Side-chain swaps in a minibinder against a winged helix family transcriptional regulator

The target was a winged helix family transcriptional regulator from Chloroflexota, possibly a single domain of it.

Target sequence: MSSDDTSGLKISNVTIDREGRQVYCCGQPVELTWLQFNLLVYLCDNANRVCFYDELLEHAWHYDPDPGDWPIVRLAISRLRKSFQDCLNCKGVSLQIRTVRQIGYSVQISKSSQTGNM

Starting binder sequence: NPSPKVYEKIKFKIYREARKAMKSGASKEEVIKLIEKLLKENGMGEEDLKIILIALVMLMEEEQ

A model of the two together, with the target as the first chain:
């Protein structure tokens, strides 16, 4: 278990301040609801793998899931994507939430955004 | 002051009640009135109505 960045999470030009519950896009705050923040953090903590619908319902909504609830997740993801599309003219913003049909969602982190620190 | 977690839980519960009514044969108009009643009882407004209705439309399109 390796943890190189425990206080902040940076994906391209997106920075997540976990302790302050703040998200920035190119230094500008991105306004997220409580749910959107939790959803984003969970996806980023599990980057590069698929987070299942039921998994997202349990961790973001704290509810016993069933497939009839999946549209709630789809809508929440759609609104989360919109929050980052509204970043002001920030070239190079590449937070990408990939849809895996019938299964769930994944945040993709490119190799160039993963820089080793000393 | 309902916490953001409680607020989202209420919205989720209203969505599930609307789904149950649809499966029991309630008309579109009856489902909308049910959602409006439940939202009003919890001090919630039109933005939440839109969210719930969109989710219900998504559900119906997937269950074709």
């Amino acid at each position: 278990m390796s943890s190189d960045d425990t206080s902040g999470l940076k994906i391209s030009n997106v920075t997540i301040d976990r302790e302050g519950r703040q998200v920035y896009c190119c230094g500008q705050p991105v306004e997220l609801t409580w749910l959107q923040f939790n959803l984003l953090v969970y996806l980023c903590d599990n980057a590069n793998r698929v987070c299942f619908y039921d998994e997202l319902l349990e961790h973001a909504w704290h509810y016993d899931p069933d497939p009839g609830d999946w549209p709630i997740v789809r809508l929440a993801i759609s609104r989360l994507r919109k929050s980052f599309q509204d970043c002001l003219n920030c070239k190079g913003v590449s937070l990408q939430i990939r849809t895996v049909r019938q299964i769930g969602y994944s945040v993709q982190i490119s190799k160039s955004s993963q820089t080793g620190n000393m | 002051n309902p916490s953001p977690k409680v607020y989202e839980k209420i919205k989720f519960k209203i969505y599930r009640e609307a789904r149950k009514a649809m499966k029991s044969g309630a008309s579109k108009e009856e489902v909308i009135k049910l959602i409006e009643k439940l939202l009003k009882e919890n001090g919630m407004g039109e933005e939440d109505l839109k969210i719930i209705l969109i989710a219900l439309v998504m559900l119906m399109e997937e269950e074709q």

All structures and binding outcomes here were computed, and no affinity measurement stands behind them.

(1) The binder swap L59M scored below the starting design. In the binder's third helix, L59 had rested against target G68 and P71, whereas the methionine variant could not be placed reliably. A branched leucine may suit this small nonpolar patch better than a more flexible chain. The starting design remained the running best.

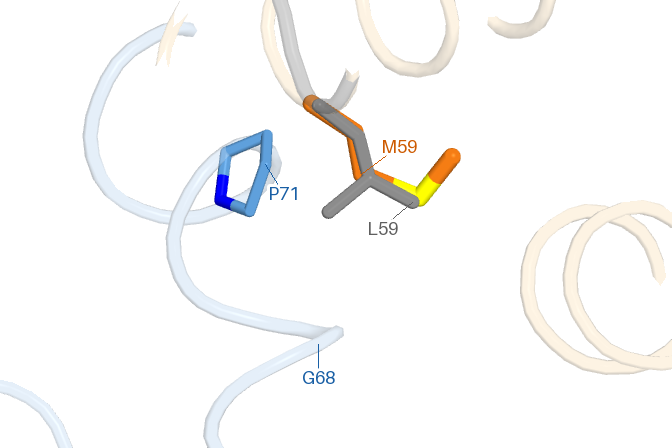
L59M beside target G68 and P71, with the old side chain in gray, the new one in orange and target residues in blue. Dashes in these pictures mark polar contacts in a single prediction; the text goes by what most predictions agree on, which may be fewer bonds.

(2) With K5T, predicted affinity was lower. K5, in the binder's first helix, had lain against target W34 and H62. The variant's binding mode was uncertain, but a short, β-branched threonine may lack the reach to cover these rings, and it is less favorable in a helix.

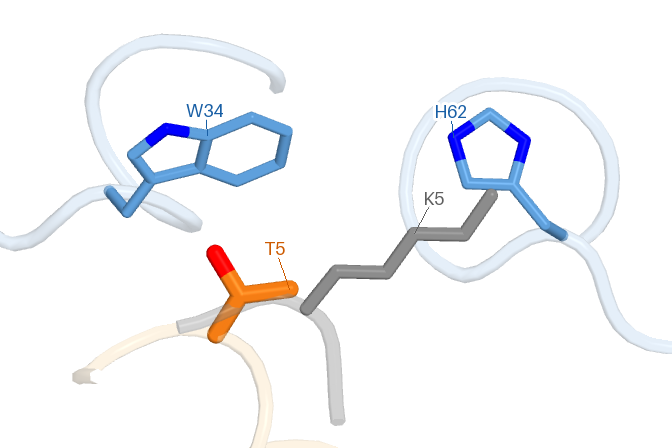
K5T with target W34 and H62.

(3) R19K was predicted to be severely damaging. From the first helix, R19 had formed salt bridges with target D66 and D69 and touched G68, hydrogen-bonding to its backbone. No dependable complex emerged with lysine. Since the positive charge was retained, the result suggested a need for arginine's broad guanidinium group, which can engage several acceptors at once.

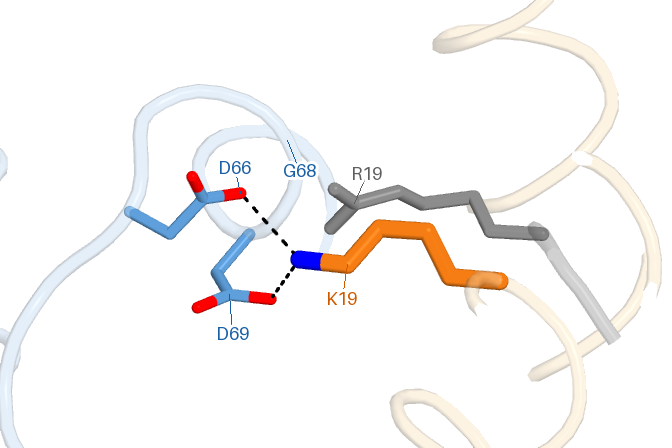
R19K with target D66, G68 and D69.

(4) The double swap K5I/Y15F scored far below the running best. It put a β-branched residue in place of the lysine next to target W34 and H62. It also removed the hydroxyl of Y15, a first-helix residue that had hydrogen-bonded to the target's G68 backbone and leaned on I72. The variant's placement was unreliable, and either swap could have been responsible.

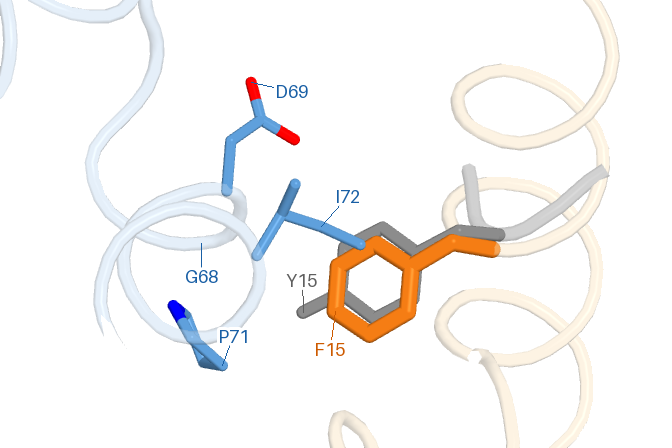
Y15F with target G68, D69, P71 and I72.

(5) F12Y/I51H was expected to reduce affinity sharply. F12, in the first helix, had nestled among target L57, W61, Y63, D69 and I72, while I51, in the third, had met target L75 and R79. Both swaps brought polar groups into largely nonpolar contacts, but with no trustworthy model of the complex, their effects could not be separated.

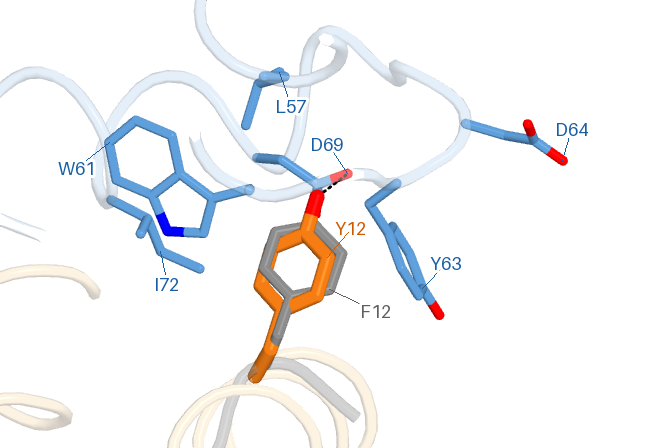
F12Y with target L57, W61, Y63, D64, D69 and I72.

(6) For E62Y, predicted affinity was much lower. Near the end of the binder's third helix, E62 had lain along target R74 and formed a salt bridge with it. The variant's orientation remained unresolved, although losing that charge pair was a plausible cause, since a neutral tyrosine cannot reproduce it.

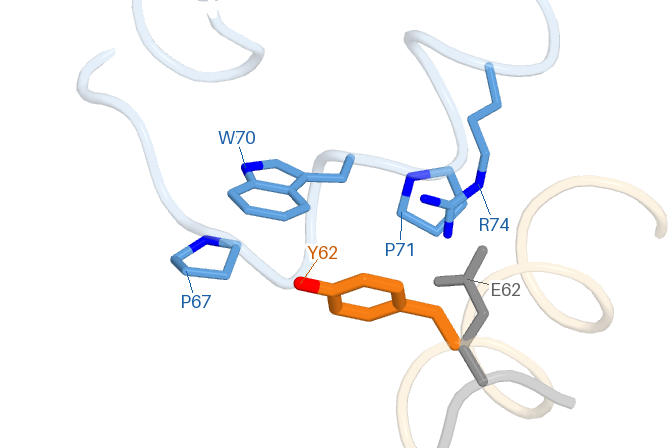
E62Y with target P67, W70, P71 and R74.

(7) R16F/L59W was predicted to be highly damaging. R16, in the first helix, had hydrogen-bonded to the backbone of target D64 and paired with D66 and D69, none of which a phenylalanine side chain can do. Tryptophan also added considerable bulk where L59 had met target G68 and P71. No reliable binding mode was found, and neither swap could be singled out.

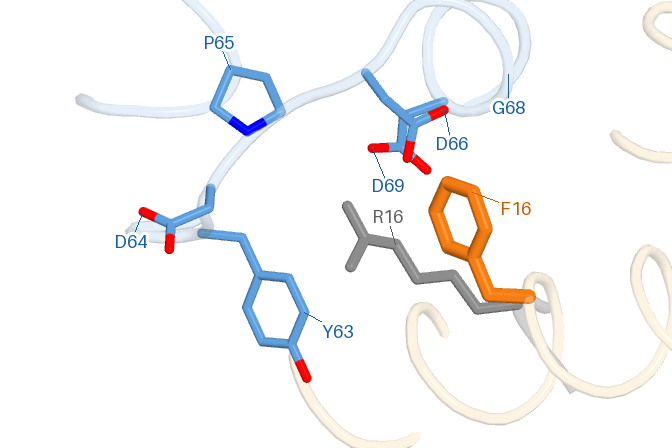
R16F, laid onto the earlier design's pose, with target Y63, D64, P65, D66, G68 and D69.

(8) I51T was expected to enhance affinity. Like isoleucine, the threonine touched target L75 and R79, but it also formed a hydrogen bond with R79. A small, β-branched side chain bearing a hydroxyl apparently suited a site bordered by both a leucine and an arginine. This variant became the running best.

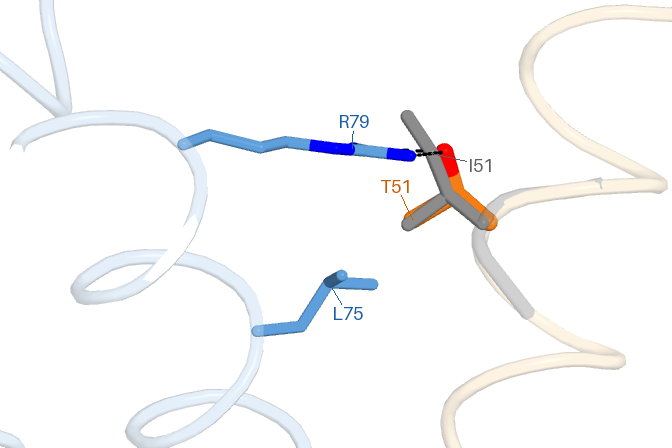
I51T with target L75 and R79.

(9) A55V scored far below the new running best. In the third helix, A55 had touched target P71, and valine extended the contact to I72 and L75. These added nonpolar contacts did not explain the drop, though crowding in this background was one possibility. Alanine was retained.

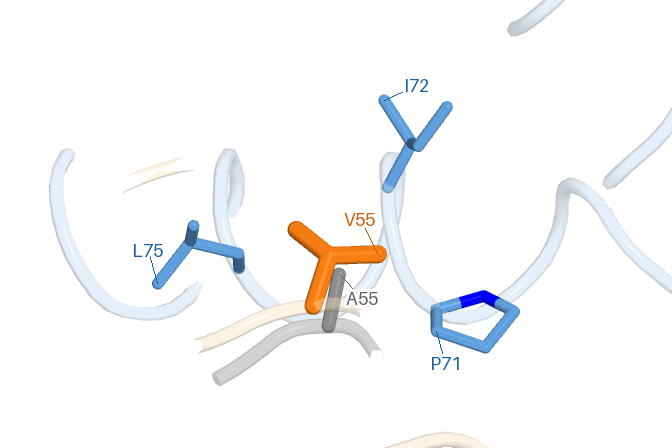
A55V with target P71, I72 and L75.

(10) Predicted affinity was much lower with Y15V/L59H. Valine could offer neither the reach of Y15 toward target I72 nor its hydrogen bond to the G68 backbone, and histidine put a polar ring where L59 had met target P71. The complex could not be modelled with assurance, and either loss may have mattered.

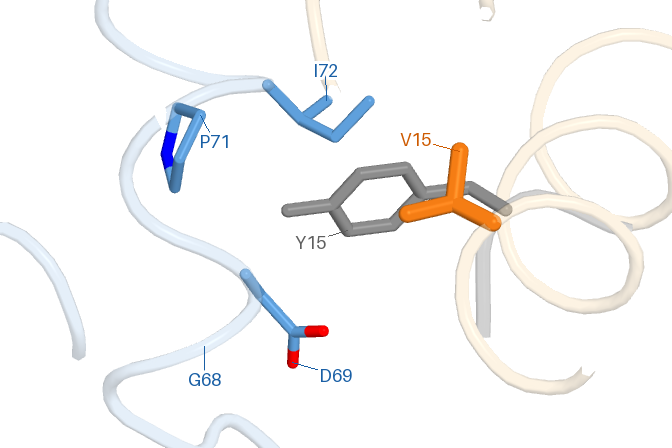
Y15V, laid onto the earlier design's pose, with target G68, D69, P71 and I72.

(11) P4M was predicted to be damaging. At the start of the binder's first helix, both proline and methionine lay against target W34, so the contacts alone did not account for the difference. Proline's rigid ring may have steadied the helix start or sat more snugly on the indole.

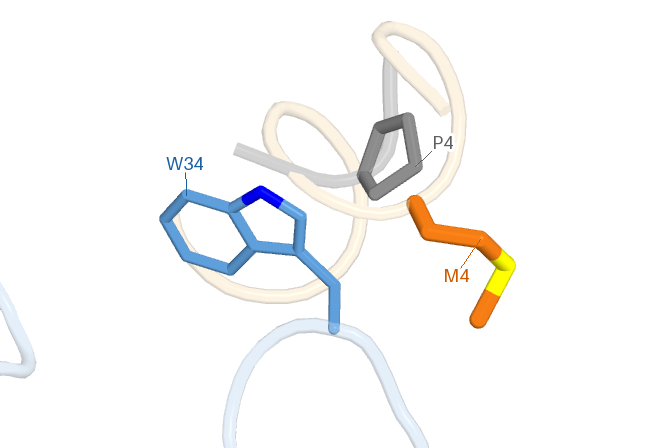
P4M with target W34.

(12) P4K was expected to reduce affinity substantially. Lysine still reached target W34, but farther along the helix, binder R16 lost a contact with target Y63. As with methionine, a flexible chain had replaced a rigid ring, and the added charge may have made this swap costlier.

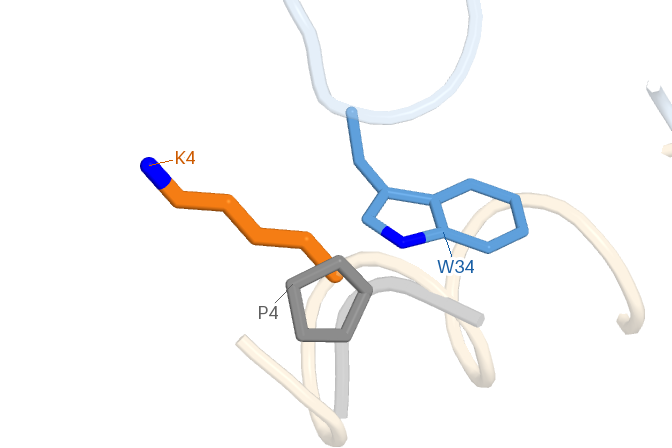
P4K with target W34.

(13) With F12I, predicted affinity was higher. Isoleucine kept the contacts with target Y63 and D69 but gave up those with L57, W61 and I72, while binder Y15 gained a contact with target G68. The smaller side chain may have let the first helix settle more comfortably despite touching less of the target. F12I joined I51T in the running best.

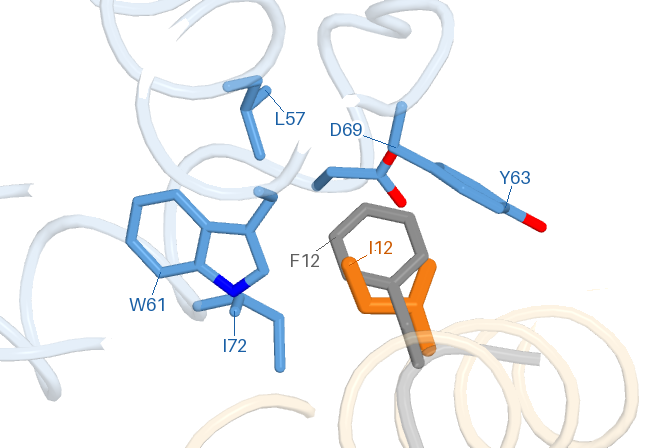
F12I with target L57, W61, Y63, D69 and I72.

(14) R16M scored far below the running best. R16 had lain against target Y63, hydrogen-bonded to the D64 backbone and formed a salt bridge with D69. The variant had no well-defined binding mode. Methionine offers a long nonpolar chain without a charge or donor group, so this single swap pointed to the importance of arginine's polar end.

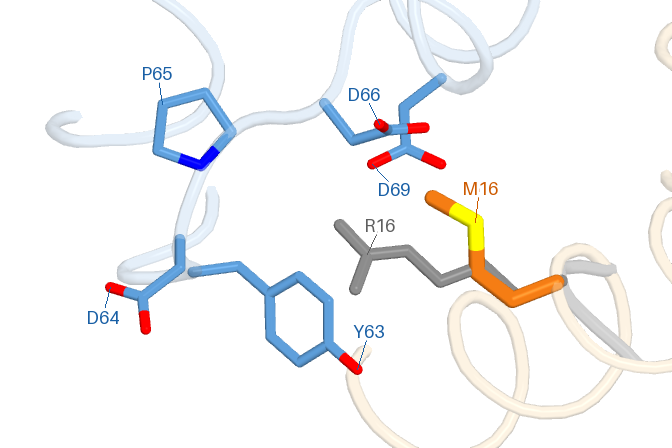
R16M, laid onto the earlier design's pose, with target Y63, D64, P65, D66 and D69.

(15) K9H/A55V was predicted to be strongly advantageous. In the first helix, H9 kept the lysine's contact with target Y63 and added hydrogen bonds to the backbone of W61 and H62. V55 touched target P71 and I72, as alanine had in this background, and also reached L75. Elsewhere, binder I12 gained target I72, while T51 lost L75 and M58 lost P71. Because A55V had fared badly in variant 9, the new hydrogen bonds were an attractive explanation. However, K9H was never tried alone, and the intervening F12I swap may have changed how valine fitted. Both swaps entered the running best.

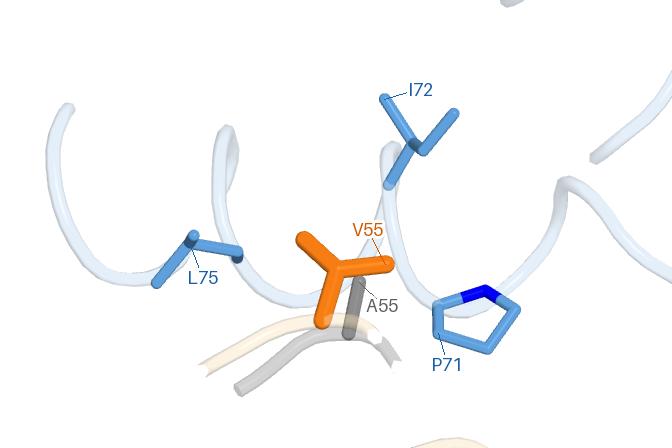
A55V with target P71, I72 and L75.

(16) Y15L was expected to reduce affinity. Leucine preserved the contact with target I72 but neither touched G68 nor hydrogen-bonded to it. Binder R19 also lost its bond to the G68 backbone and its salt bridge with D69, and V55 lost target L75. New contacts of binder M58 with P71 and L59 with G68 apparently did not compensate. Tyrosine thus seemed to support the surrounding polar network as well as contributing to it.

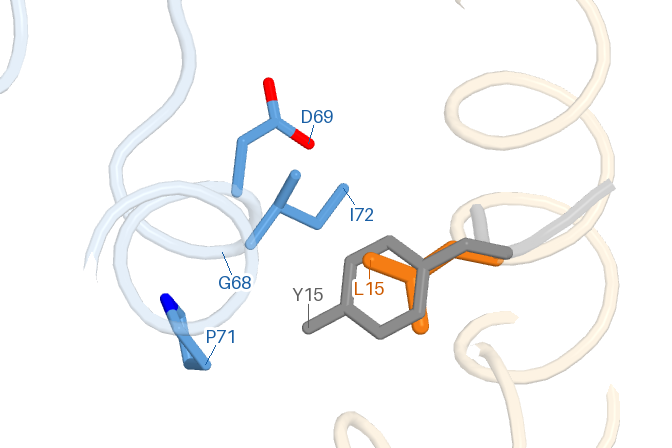
Y15L with target G68, D69, P71 and I72.

(17) For E8P/V55D, predicted affinity was far lower. E8, in the first helix, had rested against target W34 and L35, and V55 against P71, I72 and L75. Proline tends to disrupt a helix when placed within it, and aspartate would bring a charge onto a nonpolar patch. The variant's position on the target was uncertain, and both explanations remained open.

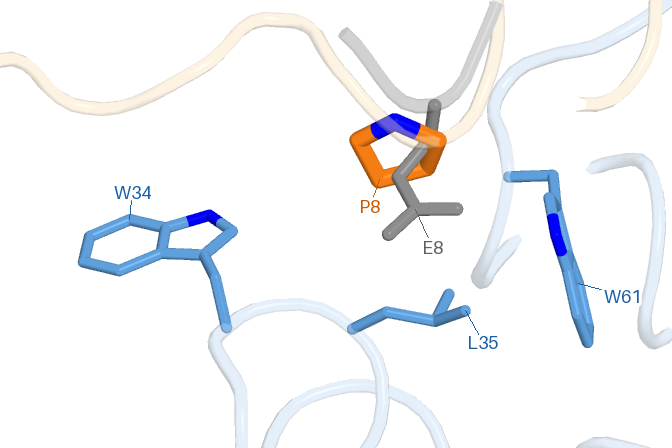
E8P with target W34, L35 and W61.

(18) E8Y was predicted to be tolerated, with about the same affinity. Tyrosine maintained the contacts with target W34 and L35 and added a hydrogen bond to T33, while binder M58 regained target P71. These additions brought no evident benefit, and glutamate was kept.

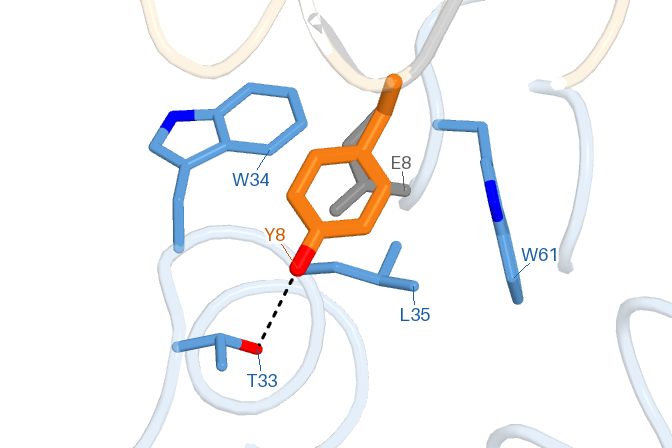
E8Y with target T33, W34, L35 and W61.

(19) K5Q scored about level with the running best. Glutamine lay against target W34 and H62 just as lysine had. Alongside the earlier threonine and isoleucine variants, this suggested that a long chain without β-branching mattered more than positive charge. The swap was not carried forward.

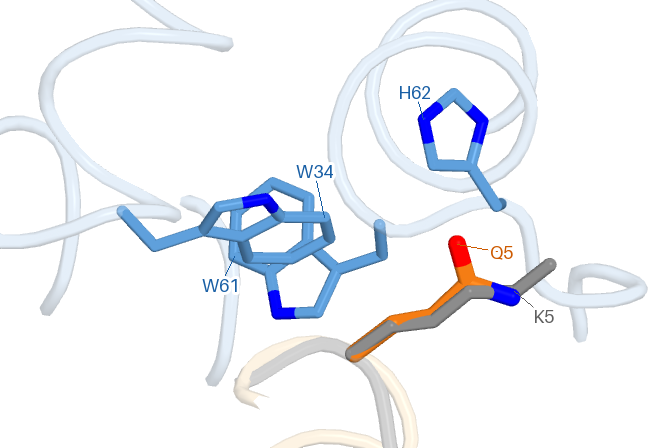
K5Q with target W34, W61 and H62.

The best design overall was variant 15, which carried K9H/F12I/I51T/A55V. It scored far above the starting design, and its interface was predicted with confidence.

Final binder sequence: NPSPKVYEHIKIKIYREARKAMKSGASKEEVIKLIEKLLKENGMGEEDLKTILIVLVMLMEEEQ

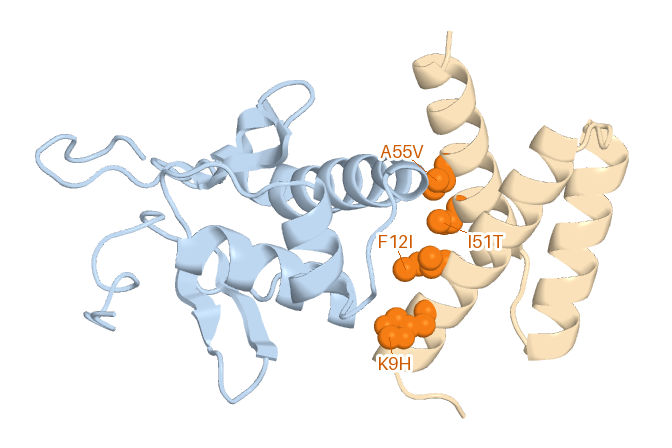
The final complex, with the target in pale blue, the binder in pale orange and side chains that differ from the start as orange spheres.

The predictions favored a binder whose first helix anchored the target loop around D64 to D69 and the adjoining G68. This called for arginines at binder positions 16 and 19, to meet the aspartates and backbone, and tyrosine at 15, to bond to G68 and cover I72. Isoleucine was preferred to phenylalanine at 12, where it finally lay against target W61, Y63 and I72. Histidine at 9 bonded to the target's W61 and H62 backbone, although its benefit was seen only together with V55. Near target W34, the models favored proline at 4 and lysine or glutamine at 5, and accepted glutamate or tyrosine at 8.

In the third helix, the predictions favored nonpolar side chains over target P71, I72 and L75, supplied by V55, L59 and the untested I54 and M58. Polar partners flanked them, with threonine at 51 for target R79 and glutamate at 62 for target R74. The results argued against replacing either anchoring arginine, Y15 or E62, and against flexible chains at 4 or methionine at 59. Proline at 8 and aspartate at 55 were suspect but tested only as a pair. Extra contacts were not reliably an advantage, and valine at 55 was favored only in the presence of H9 and I12.